Antibody mutations against a DUF2750 domain-containing protein from Alteromonadaceae

Target sequence: MTQTFSDLIAMDAEQRAEYTFTALLSQGQLWGLTQKAVWAMLSAEGDACTPLFPDQQTAQHWSDVHFPGAKARAISLDELQNTLFSQWQPDEVMLMLFPVVREEDAIVVKIDEMQQAIAEEQAR

Starting antibody Fv, numbered sequentially along each chain: VH: QVQLQQPGAELVKPGASVKLSCKASGYTFTDYVMNWVKQRPGQGLEWIGNVAFVEPFANYNEKFKNKATLTVDTSSSTAYMQLSSLTSDDSAFYYCVRSTVAGVQYWGQGTLVTVSA VL: EIVMTQAAPSVPVTPGESVSISCRSSKSRYSGNEFTVFNWFLQRPGQSPQLLIYRTSKRASGVPDRFSGSGSETAFTLRTSRVEAEDVGVYYCMQGNVFSYTFGSGTKLELK

Predicted structure:
Amino acid sequence: MTQTFSDLIAMDAEQRAEYTFTALLSQGQLWGLTQKAVWAMLSAEGDACTPLFPDQQTAQHWSDVHFPGAKARAISLDELQNTLFSQWQPDEVMLMLFPVVREEDAIVVKIDEMQQAIAEEQAR
Amino acid sequence: QVQLQQPGAELVKPGASVKLSCKASGYTFTDYVMNWVKQRPGQGLEWIGNVAFVEPFANYNEKFKNKATLTVDTSSSTAYMQLSSLTSDDSAFYYCVRSTVAGVQYWGQGTLVTVSA
Amino acid sequence: EIVMTQAAPSVPVTPGESVSISCRSSKSRYSGNEFTVFNWFLQRPGQSPQLLIYRTSKRASGVPDRFSGSGSETAFTLRTSRVEAEDVGVYYCMQGNVFSYTFGSGTKLELK
Repeated sequence: MTQTFSDLIAMDAEQRAEYTFTALLSQGQLWGLTQKAVWAMLSAEGDACTPLFPDQQTAQHWSDVHFPGAKARAISLDELQNTLFSQWQPDEVMLMLFPVVREEDAIVVKIDEMQQAIAEEQAR
Repeated sequence: QVQLQQPGAELVKPGASVKLSCKASGYTFTDYVMNWVKQRPGQGLEWIGNVAFVEPFANYNEKFKNKATLTVDTSSSTAYMQLSSLTSDDSAFYYCVRSTVAGVQYWGQGTLVTVSA
Repeated sequence: EIVMTQAAPSVPVTPGESVSISCRSSKSRYSGNEFTVFNWFLQRPGQSPQLLIYRTSKRASGVPDRFSGSGSETAFTLRTSRVEAEDVGVYYCMQGNVFSYTFGSGTKLELK
């Protein structure tokens, strides 16, 4: 994908979620945030949510405003599926797909929903 | 079932060091943060620090930064806390506590450290 | 720096009585974006602390349904209906995240 940073952050929540999912599968990775060696967790209606982003720039730009001190960290598709989902799923951690500074809304999905979506695309 | 096994007691001399163990079973050791908590007999609870596993990294309560050293051995699923330069103020129960992201905590039974001449 | 205040050091009760235990945090659980938890523990005589309530109002596995928790931005309450002998001990509140935990001073529940 050759869209600019400005183009990406101007998308609506559904477009940002789809772009992030597509980036994960086409590039084999996405980006999360870590601080002091732990994954960043936010409150969303009483649930723990971790934000995920399609690239380093979108992750760091959001983090600089909403989670200062955190650092963008690449997550391979393999690490996501084989390590992080098993780590997060017992706590019902939700995945917040590509939040942006200009608005608070982002698509939030369950881990099992994300796992199913990945498996369906890989079977094509 | 989660289990955190700690030795029941340690008797040590002032000025010495002690290394306390916490052997974990019943879960994937590197999936959760391991905390350590101090409780002097008849007194409240103080958080000492923890070890996180995204990359091995120990976080310390400033009060304990020069007293405690937290390590892990992932091959044996064992967390360790070394207490240095022991004094009578270090006589206490020391608990290991596994925490999840959701704040679900499981406590070991504690090791009573007694610092006596 | 967070201070957790349990104003009552002890609460005498009669078996079968309902009781509330209070805790106040010096820092709002809603300040900042970071996920922060508020927990209650019971330490029975001679035992390690046991998690009763996590995330303000959720009962831990195996905890009787007579225990409940509630809270606002800085004020938190643990309730137990119809106190039983096994409920005797010291109750601690805690506020924390993955970077630090702060415990309250404790409230001892005693039979009259």

All structures and binding outcomes here are computed, not measured.

1. In which direction does heavy Val54Ser/light Phe35Arg shift binding, relative to the starting reference? Result: Predicted binding deteriorates sharply. Heavy Val54 in CDR-H2 lies against target Ala37, Val38, Trp39 and Arg73, while light Phe35 in CDR-L1 covers target Met41, Leu42, Ser43, Asp47 and Ala48. Making both polar probably costs hydrophobic packing, but the variant cannot be placed reliably on the target. The reference stands.

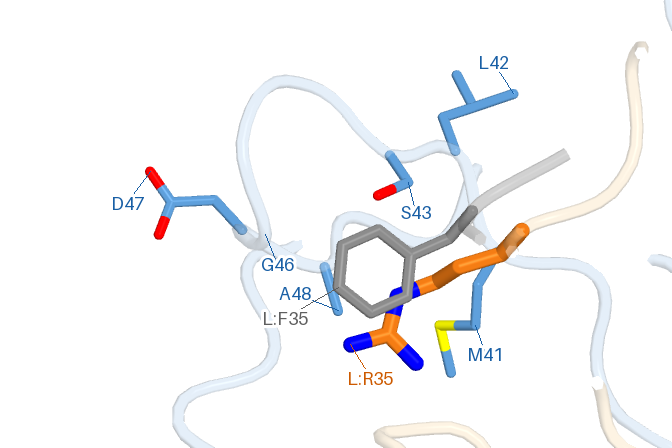
Light Phe35Arg near target Met41, Leu42 and Asp47, with the old side chain gray, the new one orange and target residues blue. In every panel, a dashed line is a polar contact in that particular model; only those that persist from model to model count as bonds in the text.

2. If we swap in light Asn33Pro, does the antibody hold on any differently? Result: Yes, it is predicted to hold on better. Asparagine hydrogen-bonds to the backbone of target His66, whereas proline only grazes that residue, Met41, Leu42 and Ser43. The contacts do not explain the gain, though proline may stiffen CDR-L1 in a useful shape. This becomes the reference.

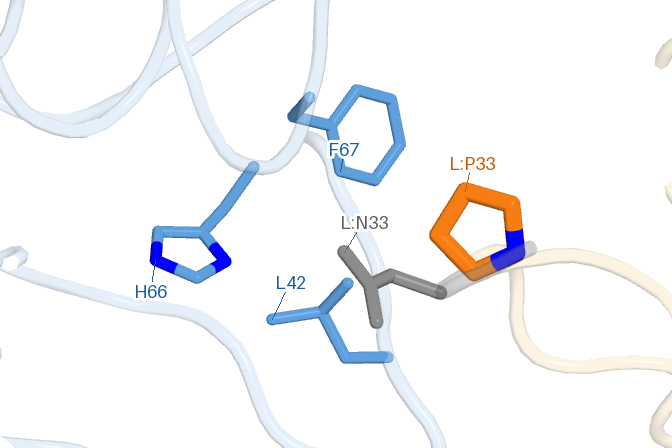
Light Asn33Pro near target Leu42, His66 and Phe67.

3. Which way does binding move with heavy Thr100Ser/light Glu34Trp? Result: Upward, in the prediction. Serine in CDR-H3 keeps threonine's hydrogen bond to target Asp91. Light Glu34 rests only on target Phe67, but tryptophan also reaches Gln35, Val38, Trp39 and Ala40. A broad ring plausibly suits this largely nonpolar patch, although the mutations are not separated here. Both join the reference.

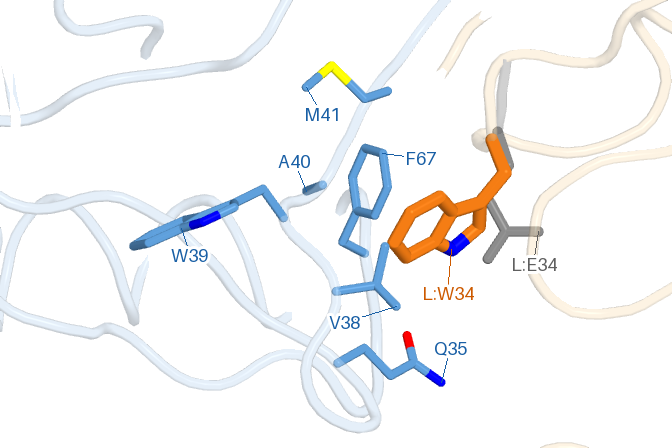
Light Glu34Trp among target Gln35, Val38, Trp39, Ala40 and Phe67.

4. Is heavy Phe57Val/Val101Gly a neutral change? Result: No, it is predicted to be highly detrimental. Heavy Phe57 leans on target Lys36, which the shorter valine scarcely reaches. Heavy Val101 nestles against target Met41, Asp91 and Val93, with a backbone hydrogen bond to Asp91; glycine keeps no lasting contact. Heavy Ala102 now meets Asp91, apparently too little compensation. Neither mutation is kept.

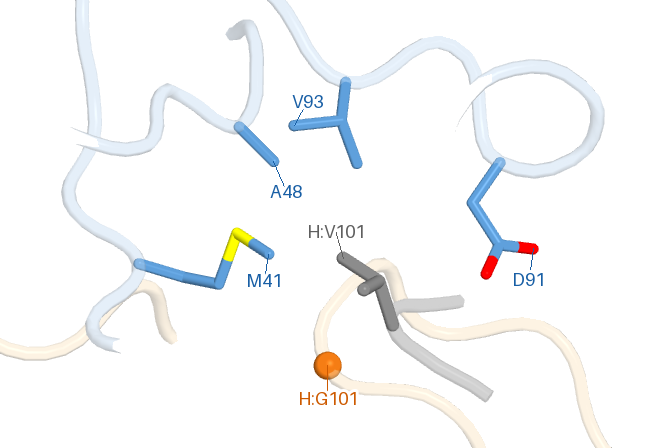
Heavy Val101Gly near target Met41, Asp91 and Val93.

5. Could heavy Ala52Gly/light Phe35Trp give a tighter hold? Result: No, the modelled hold is looser. Heavy Ala52 sits against target Ala37, which glycine merely brushes. Tryptophan preserves phenylalanine's contacts, including a backbone-to-backbone hydrogen bond with target Met41, and adds Gly46. Light Arg55, however, loses its hydrogen bond to the target Asp91 backbone. The missing methyl group or the bulkier ring could be responsible. The reference is unchanged.

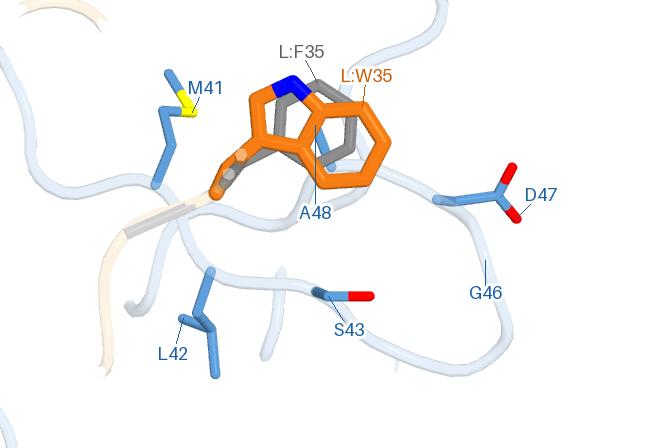
Light Phe35Trp beside target Met41, Ser43, Gly46 and Asp47.

6. What direction does binding take with heavy Ser100Asp/light Tyr30Phe? Result: Computed binding deteriorates. Serine's hydrogen bond to target Asp91 gives way to two negative charges close together, and light Arg55 again loses its bond to that residue's backbone. Light position 30 only skims target Ser43 with either ring, so repulsion is the likelier cause. Both mutations are dropped.

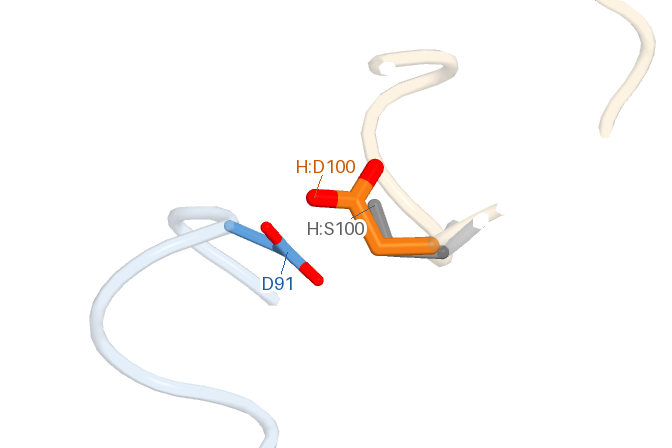
Heavy Ser100Asp next to target Asp91.

7. With heavy Phe57Ile/Val101Pro swapped in, does the hold change? Result: Yes, it is expected to weaken. Isoleucine maintains the contact with target Lys36 and adds Ala37. Proline still touches target Met41 but loses Val93 and Asp91, including the backbone hydrogen bond, which proline has no amide hydrogen to donate. That points toward heavy position 101 as the problem. The reference stays.

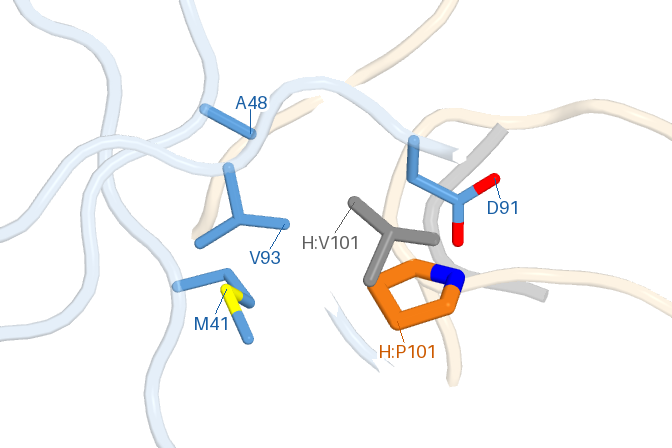
Heavy Val101Pro near target Met41, Asp91 and Val93.

8. Which direction does binding move with light Trp34Tyr? Result: Downward, by prediction. Tyrosine hydrogen-bonds to target Gln35 and still lies against Phe67, but gives up Val38, Trp39 and Ala40. As the only mutation, it suggests that tryptophan's wider surface is worth more than this polar contact. Tryptophan remains.

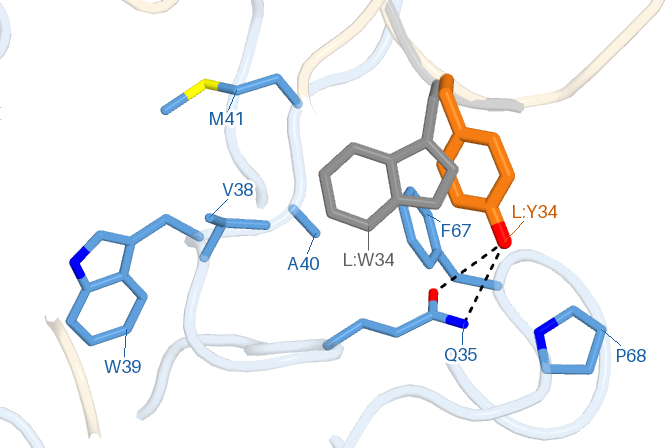
Light Trp34Tyr among target Gln35, Val38, Trp39, Ala40 and Phe67.

9. Is heavy Ala52Val/Phe57Ile neutral for binding? Result: No, it is predicted to be beneficial. Valine meets target Val38 where alanine meets Ala37, and isoleucine retains Lys36. Heavy Ala102 gains target Asp91, while heavy Val54 lets go of Ala37 and Trp39, and heavy Val101 of Val93. Branched side chains may fit this nonpolar stretch more snugly, though the contacts show no clear net gain. Both enter the reference.

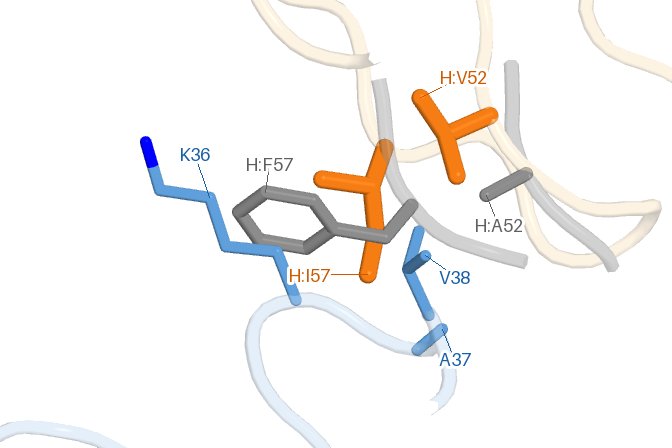
Heavy Ala52Val/Phe57Ile beside target Lys36, Ala37 and Val38.

10. Could heavy Ile57Gln/light Pro33Tyr tighten the hold? Result: No, the predicted hold is much looser. Glutamine still contacts target Lys36. Light Pro33 by now rests on target Phe67, and tyrosine touches both Phe67 and Pro68. These contacts leave the drop unexplained; losing proline's rigidity or isoleucine's hydrophobic surface may matter. Neither mutation carries forward.

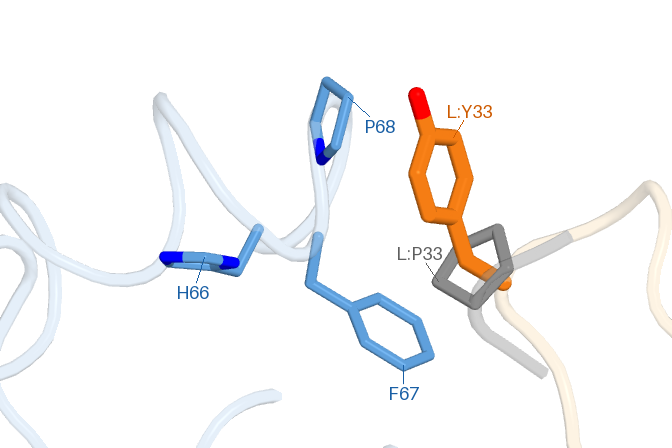
Light Pro33Tyr near target His66, Phe67 and Pro68.

11. In which direction does heavy Asn59Trp/light Phe35Asn take binding? Result: Modelled binding deteriorates greatly. Tryptophan presses on target Lys36, which heavy Asn59 hardly touches. Light Asn35 keeps the backbone bond to target Met41 and hydrogen-bonds to Ser43, but no longer packs against Ser43 or Asp47. Despite new salt bridges from light Lys58 to target Asp47 and Glu92, losing the aromatic ring may be costly, as may the added heavy-chain bulk. The reference holds.

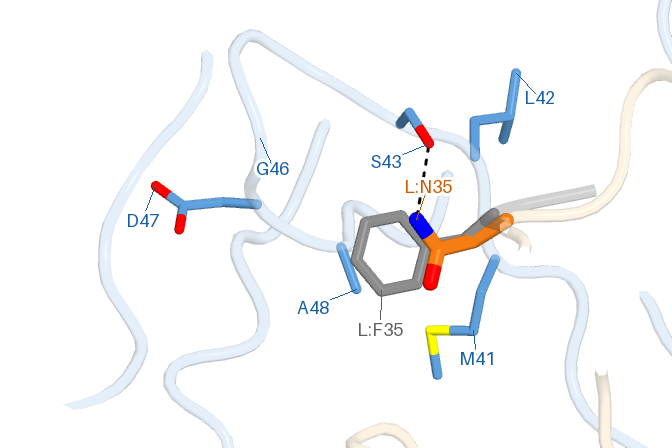
Light Phe35Asn beside target Met41, Leu42, Ser43 and Asp47.

12. If we swap in heavy Val33Leu/Phe53Pro, is the grip any different? Result: Yes, the computed grip is better. Heavy position 33 in CDR-H1 has no consistent target contact either way, and proline gives up phenylalanine's contact with target Ala37. Heavy Val52 and Glu55 take over Ala37, and light Arg55 regains its bond to the target Asp91 backbone, though heavy Ala102 leaves Asp91. The benefit seems indirect, perhaps through loop shape. This is the new reference.

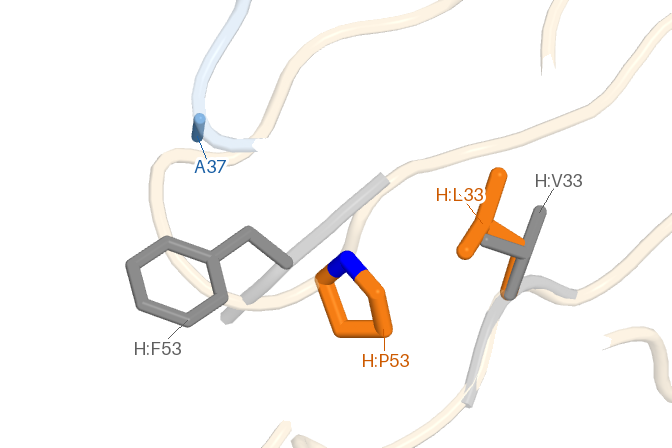
Heavy Val33Leu/Phe53Pro with target Ala37.

13. Which way does binding go with heavy Ser100Thr/light Trp34Tyr? Result: Steeply downward, in the prediction. Threonine preserves the hydrogen bond to target Asp91 and adds packing there. Both rings hydrogen-bond to target Gln35, but tyrosine again loses Val38, Trp39 and Ala40. That probably contributes, as in trial 8, although threonine may add to the cost. Both are discarded.

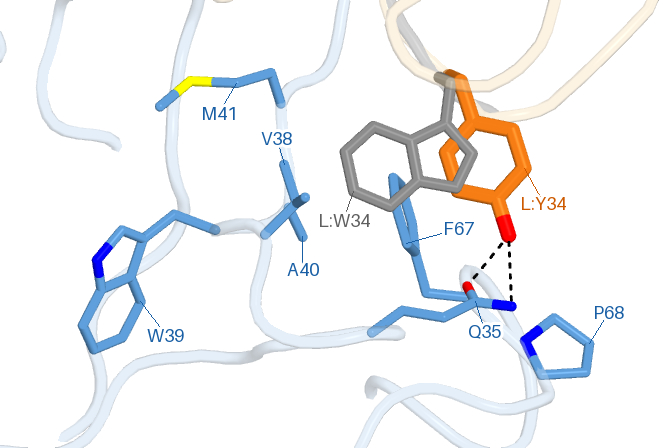
Light Trp34Tyr near target Gln35, Val38, Trp39 and Ala40.

14. Is heavy Val52Tyr/Asn59Lys a neutral change? Result: No, it is expected to be very detrimental. Tyrosine touches target Ala37 and Val38 as valine does, but may crowd them. Heavy Asn59 now hydrogen-bonds to target Lys36; lysine forfeits that bond and may be repelled by the like charge. Light Arg55 and Lys58 also lose their links to target Asp91 and Glu92, respectively. The reference is retained.

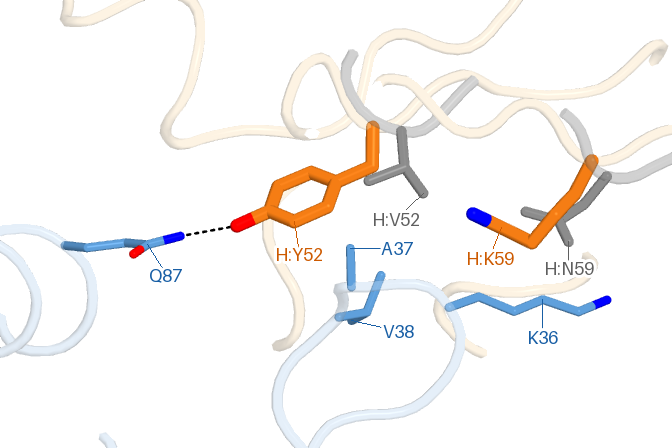
Heavy Val52Tyr/Asn59Lys near target Lys36, Ala37 and Val38.

15. Could heavy Val52Ile/light Phe35Leu give a tighter hold? Result: No, a looser hold is predicted. Isoleucine keeps target Val38 but loses Ala37, and leucine keeps phenylalanine's contacts except target Asp47. Light Arg55 loses its hydrogen bond to target Gly46 and its salt bridge with Glu92. Shape appears to matter as well as hydrophobicity, though either mutation could be responsible. Neither is adopted.

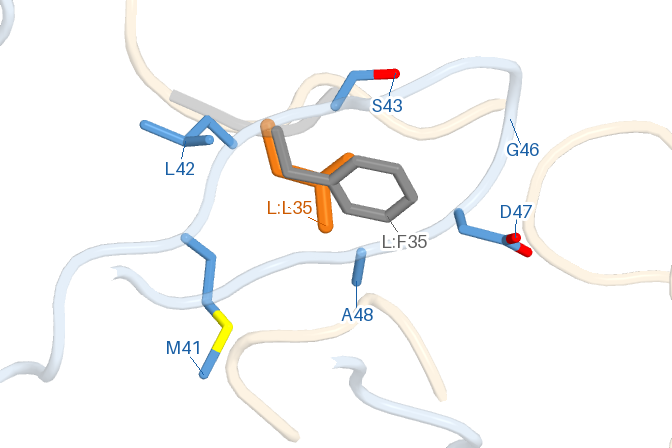
Light Phe35Leu beside target Met41, Leu42, Ser43 and Asp47.

The best design is the reference from trial 12, with a confidently modelled interface and far better predicted binding than the start. It carries heavy Val33Leu/Ala52Val/Phe53Pro/Phe57Ile/Thr100Ser and light Asn33Pro/Glu34Trp.

Final sequence: VH: QVQLQQPGAELVKPGASVKLSCKASGYTFTDYLMNWVKQRPGQGLEWIGNVVPVEPIANYNEKFKNKATLTVDTSSSTAYMQLSSLTSDDSAFYYCVRSSVAGVQYWGQGTLVTVSA VL: EIVMTQAAPSVPVTPGESVSISCRSSKSRYSGPWFTVFNWFLQRPGQSPQLLIYRTSKRASGVPDRFSGSGSETAFTLRTSRVEAEDVGVYYCMQGNVFSYTFGSGTKLELK

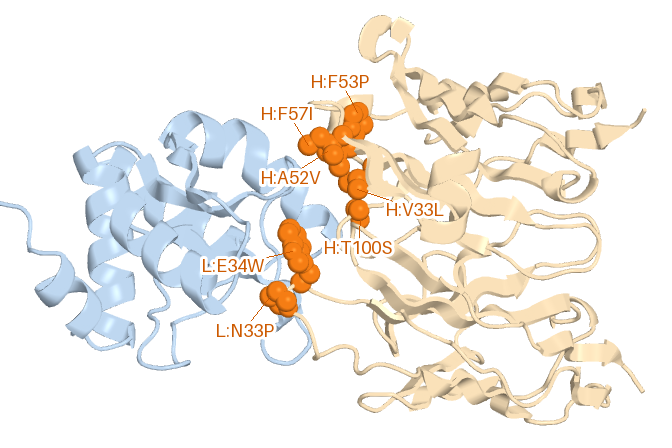
The final complex, with the target pale blue, the antibody pale orange and side chains that differ from the start as orange spheres.

What does this target want from a binder? In the light chain, the predictions favor proline at 33 beside target Phe67, tryptophan at 34 spanning Gln35, Val38, Trp39, Ala40 and Phe67, and phenylalanine at 35 against Met41 to Ser43. Light Arg55 and Lys58 supply positive charge for target Asp47 and Glu92, while light Phe99 covers target Lys36 and Val38.

In the heavy chain, they favor branched hydrophobic residues, Val52 and Ile57, along target Lys36 to Val38, with Asn59 bonding to Lys36 and Asp31 to Gln87. They also favor Ser100 bonding to target Asp91, Val101 against Met41, and the noncontacting pair Leu33 and Pro53.

The predictions disfavor shrinking light Trp34 to tyrosine. Less certainly, because these changes come in pairs, they disfavor replacing light Phe35, placing glycine or proline at heavy 101, making heavy 52 much smaller or larger, and bringing like charges toward target Asp91 or Lys36.